# Minibinder design against a Legionella LprI-like protein

The target is a lysozyme inhibitor LprI-like N-terminal domain-containing protein from Legionella.

Target sequence: MKFYKTYFLVVFFSIATSLHAEKYQYNGNCKFIGNVENFKHCLDEELVLYDRELNDLYKSYFNNKPSKYLRKAETSWIKFKEDDCDYIAAEVNGGSYYDVIYKACLINKTKVRINDLKRSFFFFGWFKNIKK

Starting binder: MRRTYTAAEVERIGSRVLLNGLFEPGRVRAFLRRLVASVPGPAEREEAARLFFPPRERRALRRAAA

A model of the two together, with the target as the first chain:
């Protein structure tokens, strides 16, 4: 009983800390290199890259007849990412770093979403295409 | 905050705070005001303030530094 309580608190704390860090942490490859416009340009290119990867992933599953539930989930996710990234960037609204924080947030959320969908597609692909 | 910073240091520190979510929502702005206020030169301080604040708030920061 004592060990389960301690283990549960440690696991719960670790999970919560990880989720919080992922929510706010930029997880891309652009480096700050001395001015905001160069960093923004890198973020623009990186966002295009991950938007394309996500769209390709969705299309690959859609050609395998994805459910109406997947389409609903993507619609909800698109609205959530925009609203949450506006919330995160709002602390610097009116500064030149608003767009930087907004795009960095979108990149982070898009990479997380790609990984989430890959895990889901692996599960469904496993059931549909066992031994392929 | 008793140390002075350059605008480049303010940008580096501010970007790390914002990109890593190191403060509770709503406290980040107060931190950024203090960080910008630590820049000793008025022109350099204004450069740093443009990263994070709209014109009305930048005017208030100039007044507070006077």
């Amino acid at each position: 009983m004592k060990f389960y309580k301690t283990y549960f608190l440690v696991v719960f704390f670790s999970i919560a800390t990880s989720l919080h860090a992922e929510k706010y942490q930029y997880n891309g490859n652009c480096k700050f290199i001395g001015n905001v416009e160069n960093f923004k340009h890198c973020l623009d290119e990186e966002l295009v890259l991950y938007d394309r990867e996500l769209n390709d992933l969705y299309k690959s599953y859609f050609n395998n007849k994805p459910s109406k539930y997947l389409r609903k989930a993507e619609t909800s996710w698109i609205k959530f990412k925009e609203d949450d990234c506006d919330y995160i960037a709002a602390e610097v609204n009116g500064g030149s770093y608003y767009d930087v924080i907004y795009k960095a947030c979108l990149i982070n959320k898009t990479k997380v979403r790609i990984n989430d969908l890959k895990r889901s597609f692996f599960f469904f692909g496993w059931f549909k295409n066992i031994k392929k | 905050m008793r140390r002075t910073y350059t605008a480049a240091e303010v940008e580096r520190i501010g970007s790390r705070v914002l990109l890593n979510g190191l403060f509770e929502p709503g406290r980040v702005r107060a931190f950024l005001r203090r960080l910008v206020a630590s820049v000793p030169g008025p022109a350099e301080r204004e450069e740093a303030a443009r990263l994070f604040f709209p014109p009305r708030e930048r005017r208030a920061l100039r007044r507070a530094a006077a």

Nothing here is measured by experiment: all structures and binding effects are computational predictions.

## Trial 1

Is p.Phe53Asn predicted to make the binder–target association less stable? Yes, far less stable than with the template, the best design so far and for now the starting binder. Binder loop residue Phe53 only grazes target Gly94 and Gly95, yet with asparagine there the binder cannot be placed reliably. So slight a contact hardly explains this; the hydrophobic ring may instead support the binder's own fold.

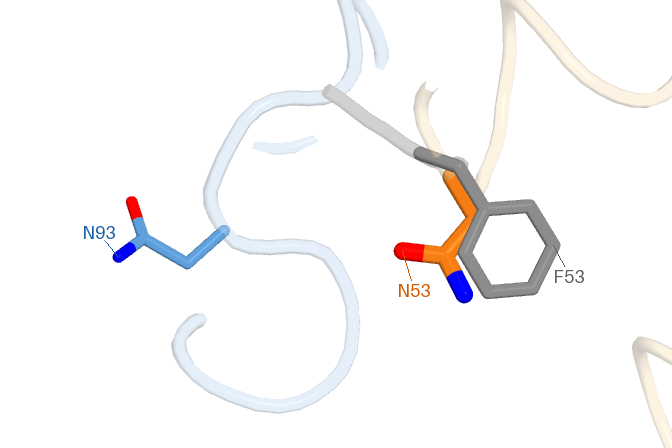
Binder p.Phe53Asn near target Asn93, with the old side chain gray, the new one orange and target residues blue. The close-ups each come from a single predicted structure, whose polar contacts are dashed; a bond that most other predictions lack is treated as absent in the text.

## Trial 2

If we make p.Leu32Ile/p.Leu51Phe/p.Phe52Asn, do we lose predicted affinity? Yes, it falls sharply. In the template, binder Leu32 in helix 2 brushes target Val92. In helix 3, Leu51 forms backbone hydrogen bonds with target Ser96 and Tyr97, while Phe52 rests against Val92 and Tyr97. The variant has no dependable binding mode. Putting polar asparagine on that hydrophobic patch is a plausible cause, but any of the substitutions could contribute.

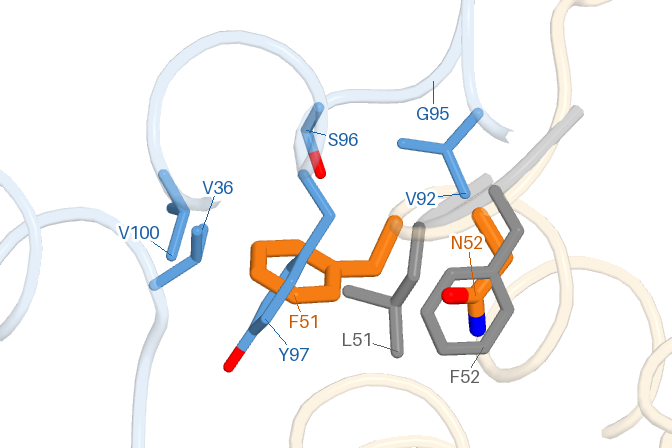
Binder p.Leu51Phe/p.Phe52Asn, overlaid on the template's pose, near target Val92, Ser96 and Tyr97.

## Trial 3

Is the binder predicted to bind better with p.Phe52Tyr/p.Phe53Leu? No, about the same, so the template stays. Binder Tyr52 covers target Val92 and Tyr97 as phenylalanine does, and Leu53 remains at the fringe of Gly94 and Gly95. Keeping an aromatic ring at 52 and a hydrophobe at 53 appears sufficient, despite small contact changes elsewhere.

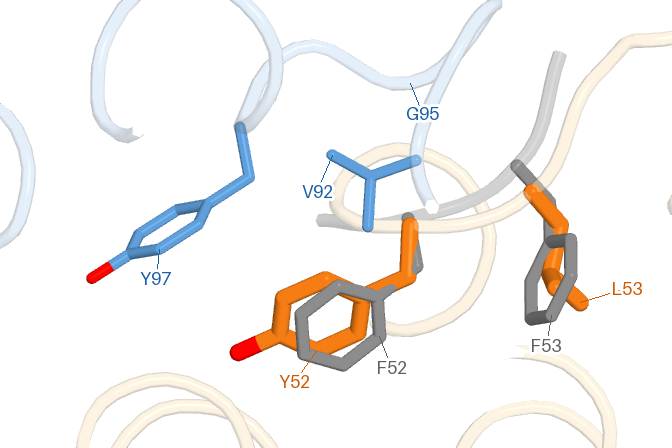
Binder p.Phe52Tyr/p.Phe53Leu beside target Val92, Gly95 and Tyr97.

## Trial 4

Which tag does the prediction give p.Phe53Arg/p.Pro54Asn: better, worse or tie? Much worse. Binder Pro54 lies against target Gly94 in the template, with Phe53 skimming the same loop, but the variant's position is uncertain. This again suggests that position 53 needs a hydrophobic side chain, although Asn54 may share the blame.

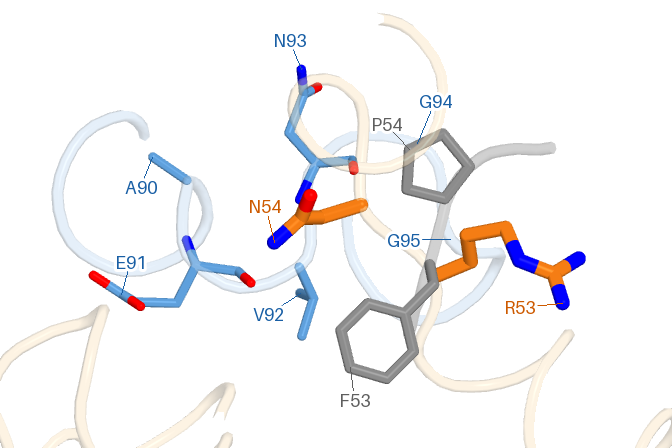
Binder p.Phe53Arg/p.Pro54Asn, overlaid on the template's pose, near target Asn93, Gly94 and Gly95.

## Trial 5

Does p.Gly21Val make the modelled association less stable? Yes, much less. Binder Gly21, in the loop after helix 1, has only glancing contact with target His20 and Tyr24, and valine leaves no trustworthy pose. Glycine allows backbone angles that branched valine resists, so the loop's shape may be what suffers.

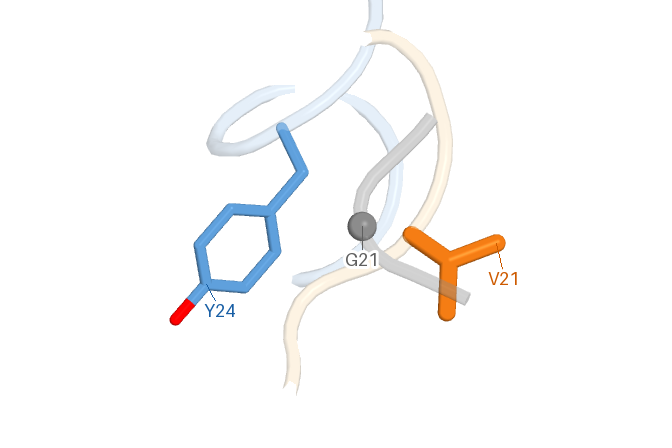
Binder p.Gly21Val, overlaid on the template's pose, near target Tyr24.

## Trial 6

Does p.Glu11Tyr/p.Phe23Tyr cost us predicted affinity? No, we gain a great deal, and this variant becomes the template. In binder helix 1, Glu11 leans on target Phe32 and Tyr97. Tyr11 keeps that packing, extends it to Asn35 and Val36, and hydrogen bonds to the backbone of Phe32 and Asn35. A ring with a polar tip seems well suited to aromatic neighbours and exposed backbone.

Binder Ser15 also trades packing against target Tyr97 for a hydrogen bond to it. Binder loop residue 23, previously without steady contact, now just reaches target Glu91. The contacts point to Tyr11 as the larger contributor, but neither substitution is tested alone.

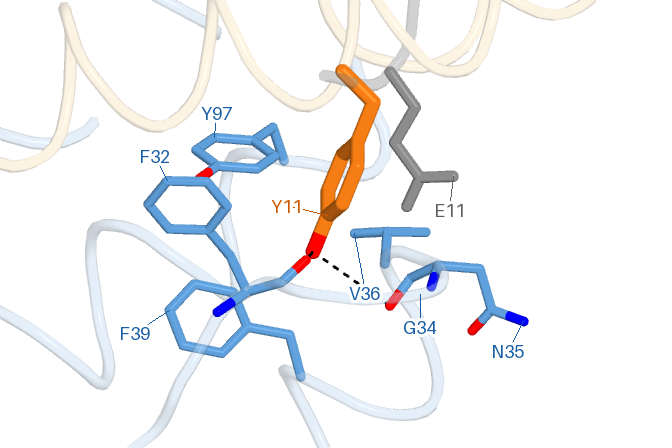
Binder p.Glu11Tyr among target Phe32, Asn35, Val36 and Tyr97.

## Trial 7

Is binding expected to improve with p.Phe52Pro? No, it is far worse. Binder Phe52 sits on target Val92 and Tyr97, and with proline no convincing complex emerges. Proline removes the aromatic surface and lacks a backbone NH, so it probably both uncovers this patch and distorts the end of helix 3.

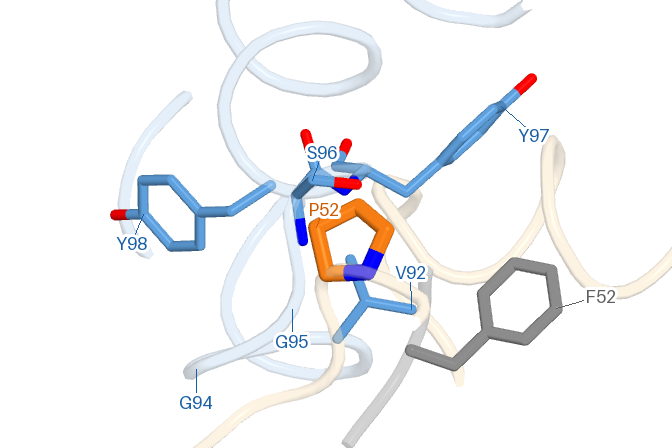
Binder p.Phe52Pro, overlaid on the template's pose, near target Val92, Ser96 and Tyr97.

## Trial 8

Is p.Gly26Ala predicted to be better, worse or a tie? Worse. Binder loop residue Gly26 lightly touches target Glu91, whereas alanine makes no lasting contact. Farther away, binder Arg12 loses its packing on target Phe32, and binder Leu19 its packing on target Tyr26. Even a methyl group may reshape this loop enough to disturb how helix 1 sits.

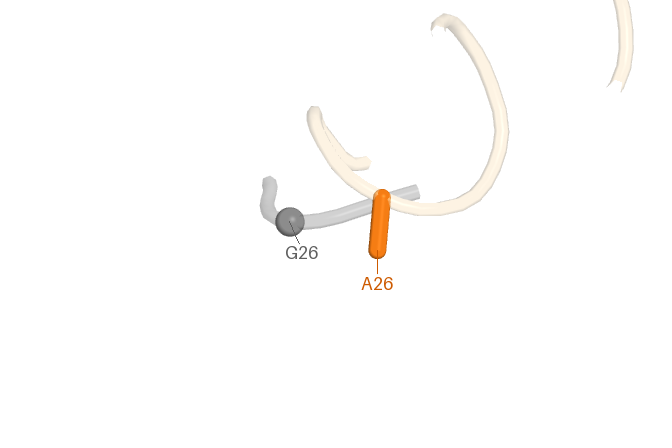
Binder p.Gly26Ala, with no target residue close enough to be drawn.

## Trial 9

Does p.Tyr11Glu/p.Leu19Arg/p.Gly26Arg destabilize the computed association? Yes, severely, and the binder has no reliable placement. The variant gives up the Tyr11 ring and the glycine near target Glu91. It also replaces binder Leu19 in helix 1, which shares backbone hydrogen bonding with target Tyr26 and nestles among Tyr26, Phe32 and Phe39. That aromatic cluster probably suits leucine better than charged arginine, though the effects cannot be separated.

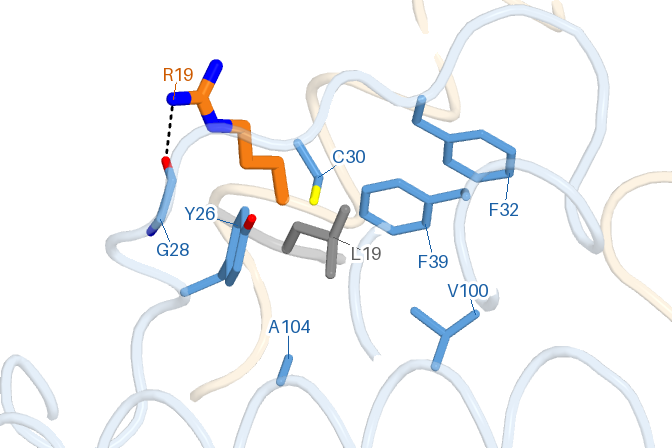
Binder p.Leu19Arg near target Tyr26, Phe32 and Phe39.

## Trial 10

If we make p.Arg29Gln/p.Leu32Phe/p.Leu51Val, does predicted affinity drop? Yes, steeply. In the template, binder Arg29 in helix 2 hydrogen bonds to the backbone of target Glu91, and Leu32 lies near Val92. Binder Leu51 now touches target Val36 as well as bonding to Ser96 and Tyr97. The variant's pose is unresolved. Shorter reach at 29 or 51, or crowding at 32, could each be responsible.

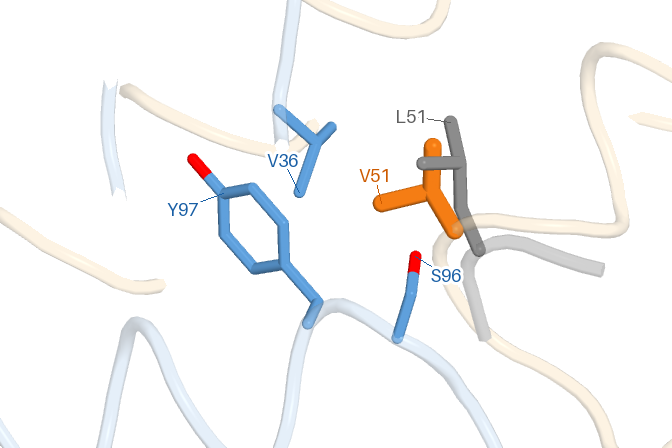
Binder p.Leu51Val near target Val36, Ser96 and Tyr97.

## Trial 11

Does the binder bind better in the model with p.Leu18Ile/p.Leu51Val? No, much worse, with no credible pose. Binder Leu18 in helix 1 fits against target Val92, Tyr97 and Ile101, while Leu51 meets Val36, Ser96 and Tyr97. Both replacements are hydrophobic but branch close to the backbone, which changes their shape and suits helices less well. Hydrophobicity alone appears insufficient at one or both sites.

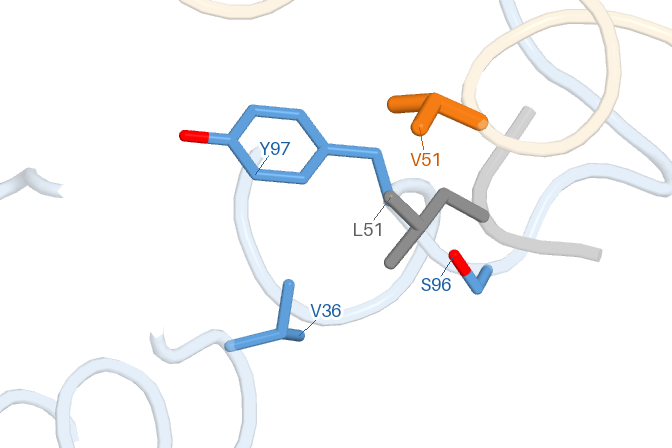
Binder p.Leu51Val beside target Val36, Ser96 and Tyr97.

## Trial 12

How does the prediction tag p.Arg12Glu/p.Arg50Glu/p.Pro54Ser: better, worse or tie? Better, and all three substitutions enter the template. Binder residue 12 still touches target Phe32, residue 50 keeps its backbone bonding to Ser96, and residue 54 stays against Gly94. Binder Tyr11 even loses its hydrogen bond to target Asn35, so the contacts do not explain the gain. Reducing the arginine-rich binder's positive charge may help.

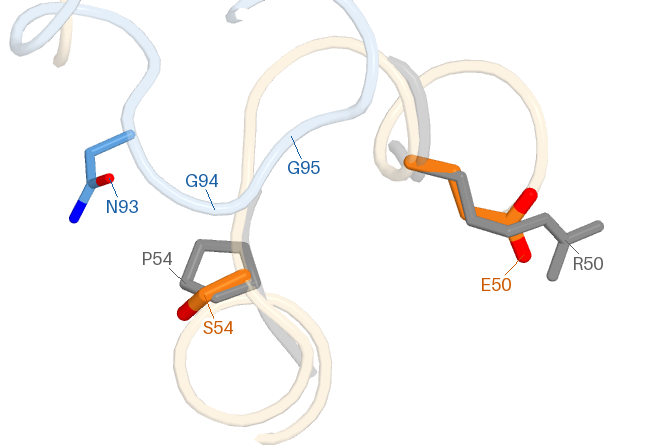
Binder p.Arg50Glu/p.Pro54Ser near target Asn93, Gly94 and Gly95.

## Trial 13

Is the association predicted to be less stable with p.Glu12Phe/p.Leu18Val/p.Ser54Thr? Yes, by a wide margin. The template has binder Glu12 on target Phe32, Leu18 on Val92 and Tyr97, and Ser54 on Gly94, but the variant cannot be positioned with confidence. Valine may be too short to fill Leu18's place, although its effect is not isolated.

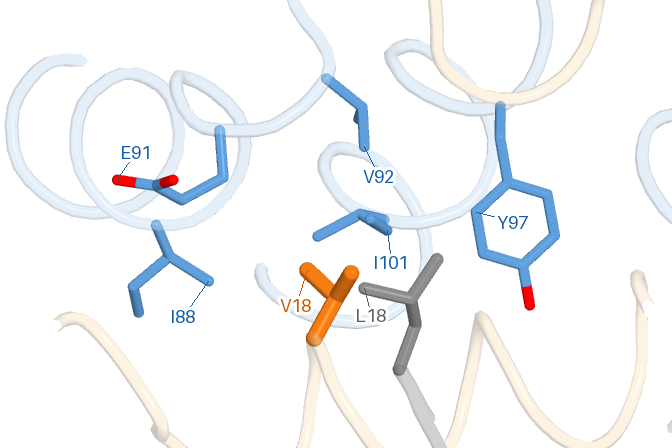
Binder p.Leu18Val near target Val92, Tyr97 and Ile101.

## Trial 14

Do we lose computed affinity with p.Ser15Pro? Yes, a great deal. Binder Ser15 touches target Phe32 and hydrogen bonds to Tyr97. Proline contacts both rings but cannot supply that bond, and it probably strains helix 1. The binder shifts, and its Tyr11 loses the hydrogen bond to target Phe32 along with packing on Asn35 and Tyr97.

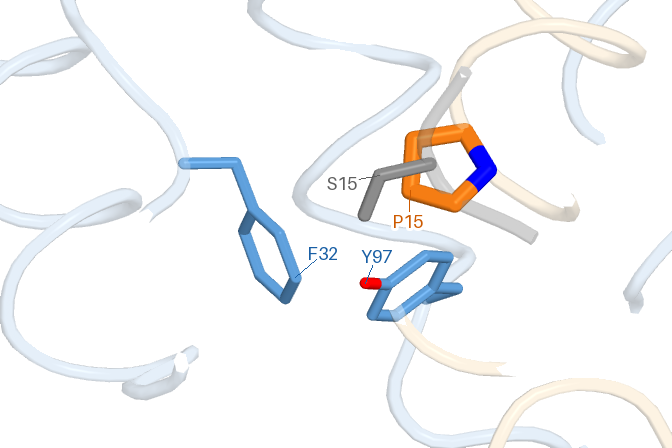
Binder p.Ser15Pro beside target Phe32 and Tyr97.

## Trial 15

Is binding predicted to be better with p.Arg29Lys? Yes, better, and Lys29 joins the template. Where binder Arg29 hydrogen bonds to the backbone of target Glu91, lysine lies along Val92 and bonds to the backbone of Asn93. The backbone of binder Gly26 now bonds to target Glu91 too. Lysine's slimmer tip may let this region settle closer, outweighing packing lost at binder Glu12 and Leu51.

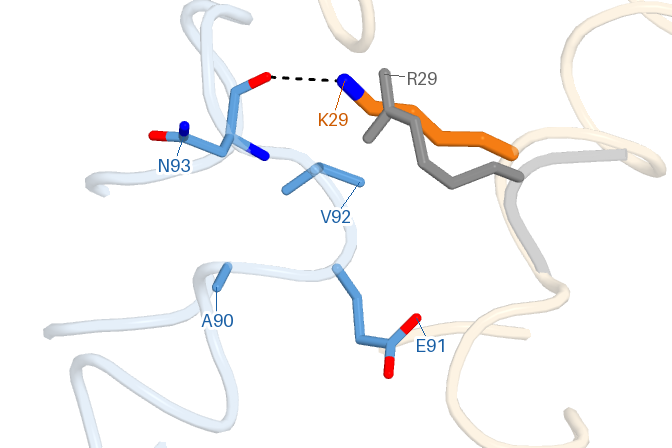
Binder p.Arg29Lys beside target Glu91, Val92 and Asn93.

## Trial 16

Does p.Leu19Tyr/p.Glu50His come out better, worse or tied in the prediction? Far worse. Binder Tyr19 still touches target Tyr26, but loses leucine's backbone bonding to it and the packing on Phe32 and Phe39. Binder His50 keeps the backbone bond to target Ser96, while Lys29 slips from Val92 and Asn93 to Glu91. Tyrosine may be too bulky for the aromatic cluster, though losing the negative charge at 50 could also matter.

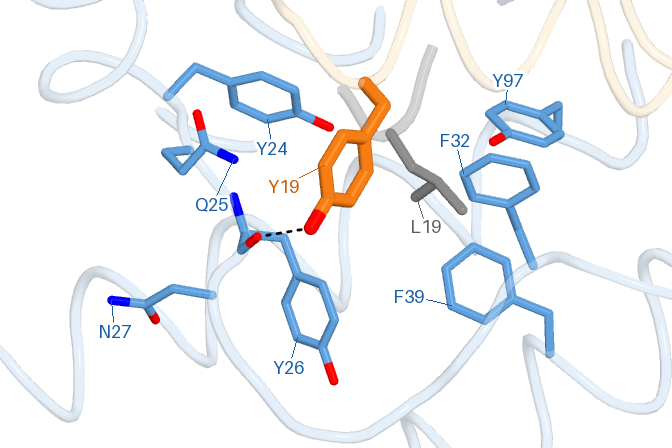
Binder p.Leu19Tyr near target Tyr26, Phe32 and Phe39.

## Trial 17

Does p.Gly26Arg make the modelled association less stable? Yes, it does. The backbone of binder Gly26 hydrogen bonds to target Glu91, but arginine forms no steady contact, despite the prospect of pairing opposite charges. Binder Tyr23 also leaves target Glu91, and Lys29 leaves Val92 and Asn93. With alanine also unfavorable here, the loop seems to need glycine's small size or flexibility.

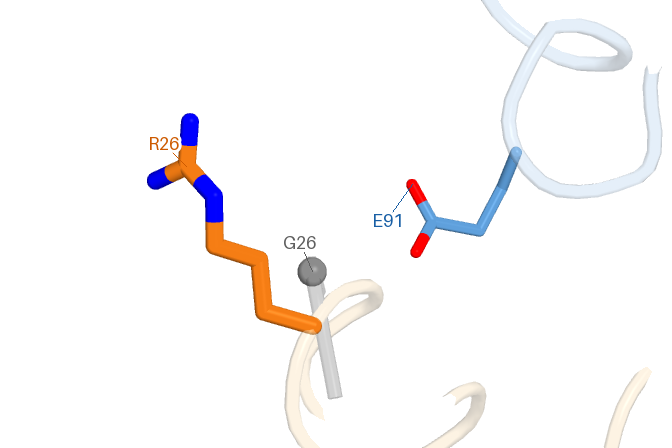
Binder p.Gly26Arg near target Glu91.

## Trial 18

If we make p.Lys29Tyr, do we lose predicted affinity? Yes, it falls a long way. Binder Tyr29 rests on target Glu91 and bonds to its backbone, replacing lysine's contacts with Val92 and Asn93. Binder Gly26 and Val28 lose their hold on target Glu91, and binder Leu19 no longer packs against target Tyr26. The stiff ring probably fits this spot less well than a long, flexible, positive side chain.

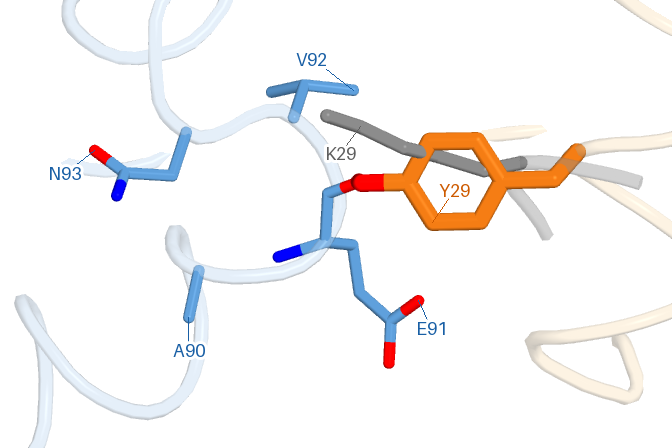
Binder p.Lys29Tyr beside target Glu91, Val92 and Asn93.

## The resulting design

The best design overall comes from trial 15 and carries p.Glu11Tyr/p.Arg12Glu/p.Phe23Tyr/p.Arg29Lys/p.Arg50Glu/p.Pro54Ser. It is predicted to bind far better than the starting binder, with a confidently modelled interface.

Final binder: MRRTYTAAEVYEIGSRVLLNGLYEPGRVKAFLRRLVASVPGPAEREEAAELFFSPRERRALRRAAA

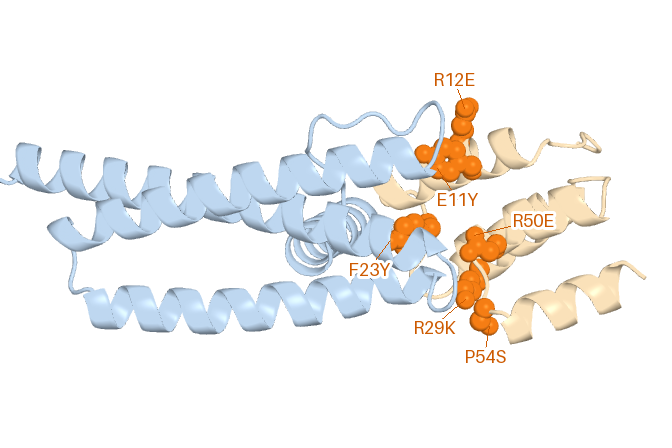
The whole final complex, with the target pale blue, the binder pale orange and side chains that differ from the start as orange spheres.

## What this target wants from a binder

The predictions favor a binder whose helix 1 covers the target's hydrophobic surface around Phe32, Phe39, Val92, Tyr97 and Ile101. That means tyrosine at binder position 11 for packing and backbone bonding, serine at 15 to bond with target Tyr97, and leucines at 18 and 19, although 11, 18 and 19 are only tested alongside other substitutions.

Along target Glu91 to Tyr97, they favor binder Gly26, lysine over arginine at 29, and an aromatic ring at 52. Binder residues 50 and 51 supply backbone hydrogen bonds, with leucine the safest choice at 51. Tyr23 accompanies one predicted gain, and Glu12, Glu50 and Ser54 together give another.

The predictions argue against proline at binder positions 15 and 52, tyrosine at 29, polar residues at 53, and replacing Gly21 or Gly26. As positions 21 and 53 suggest, a residue that hardly meets the target may still hold the binder in the shape the interface needs.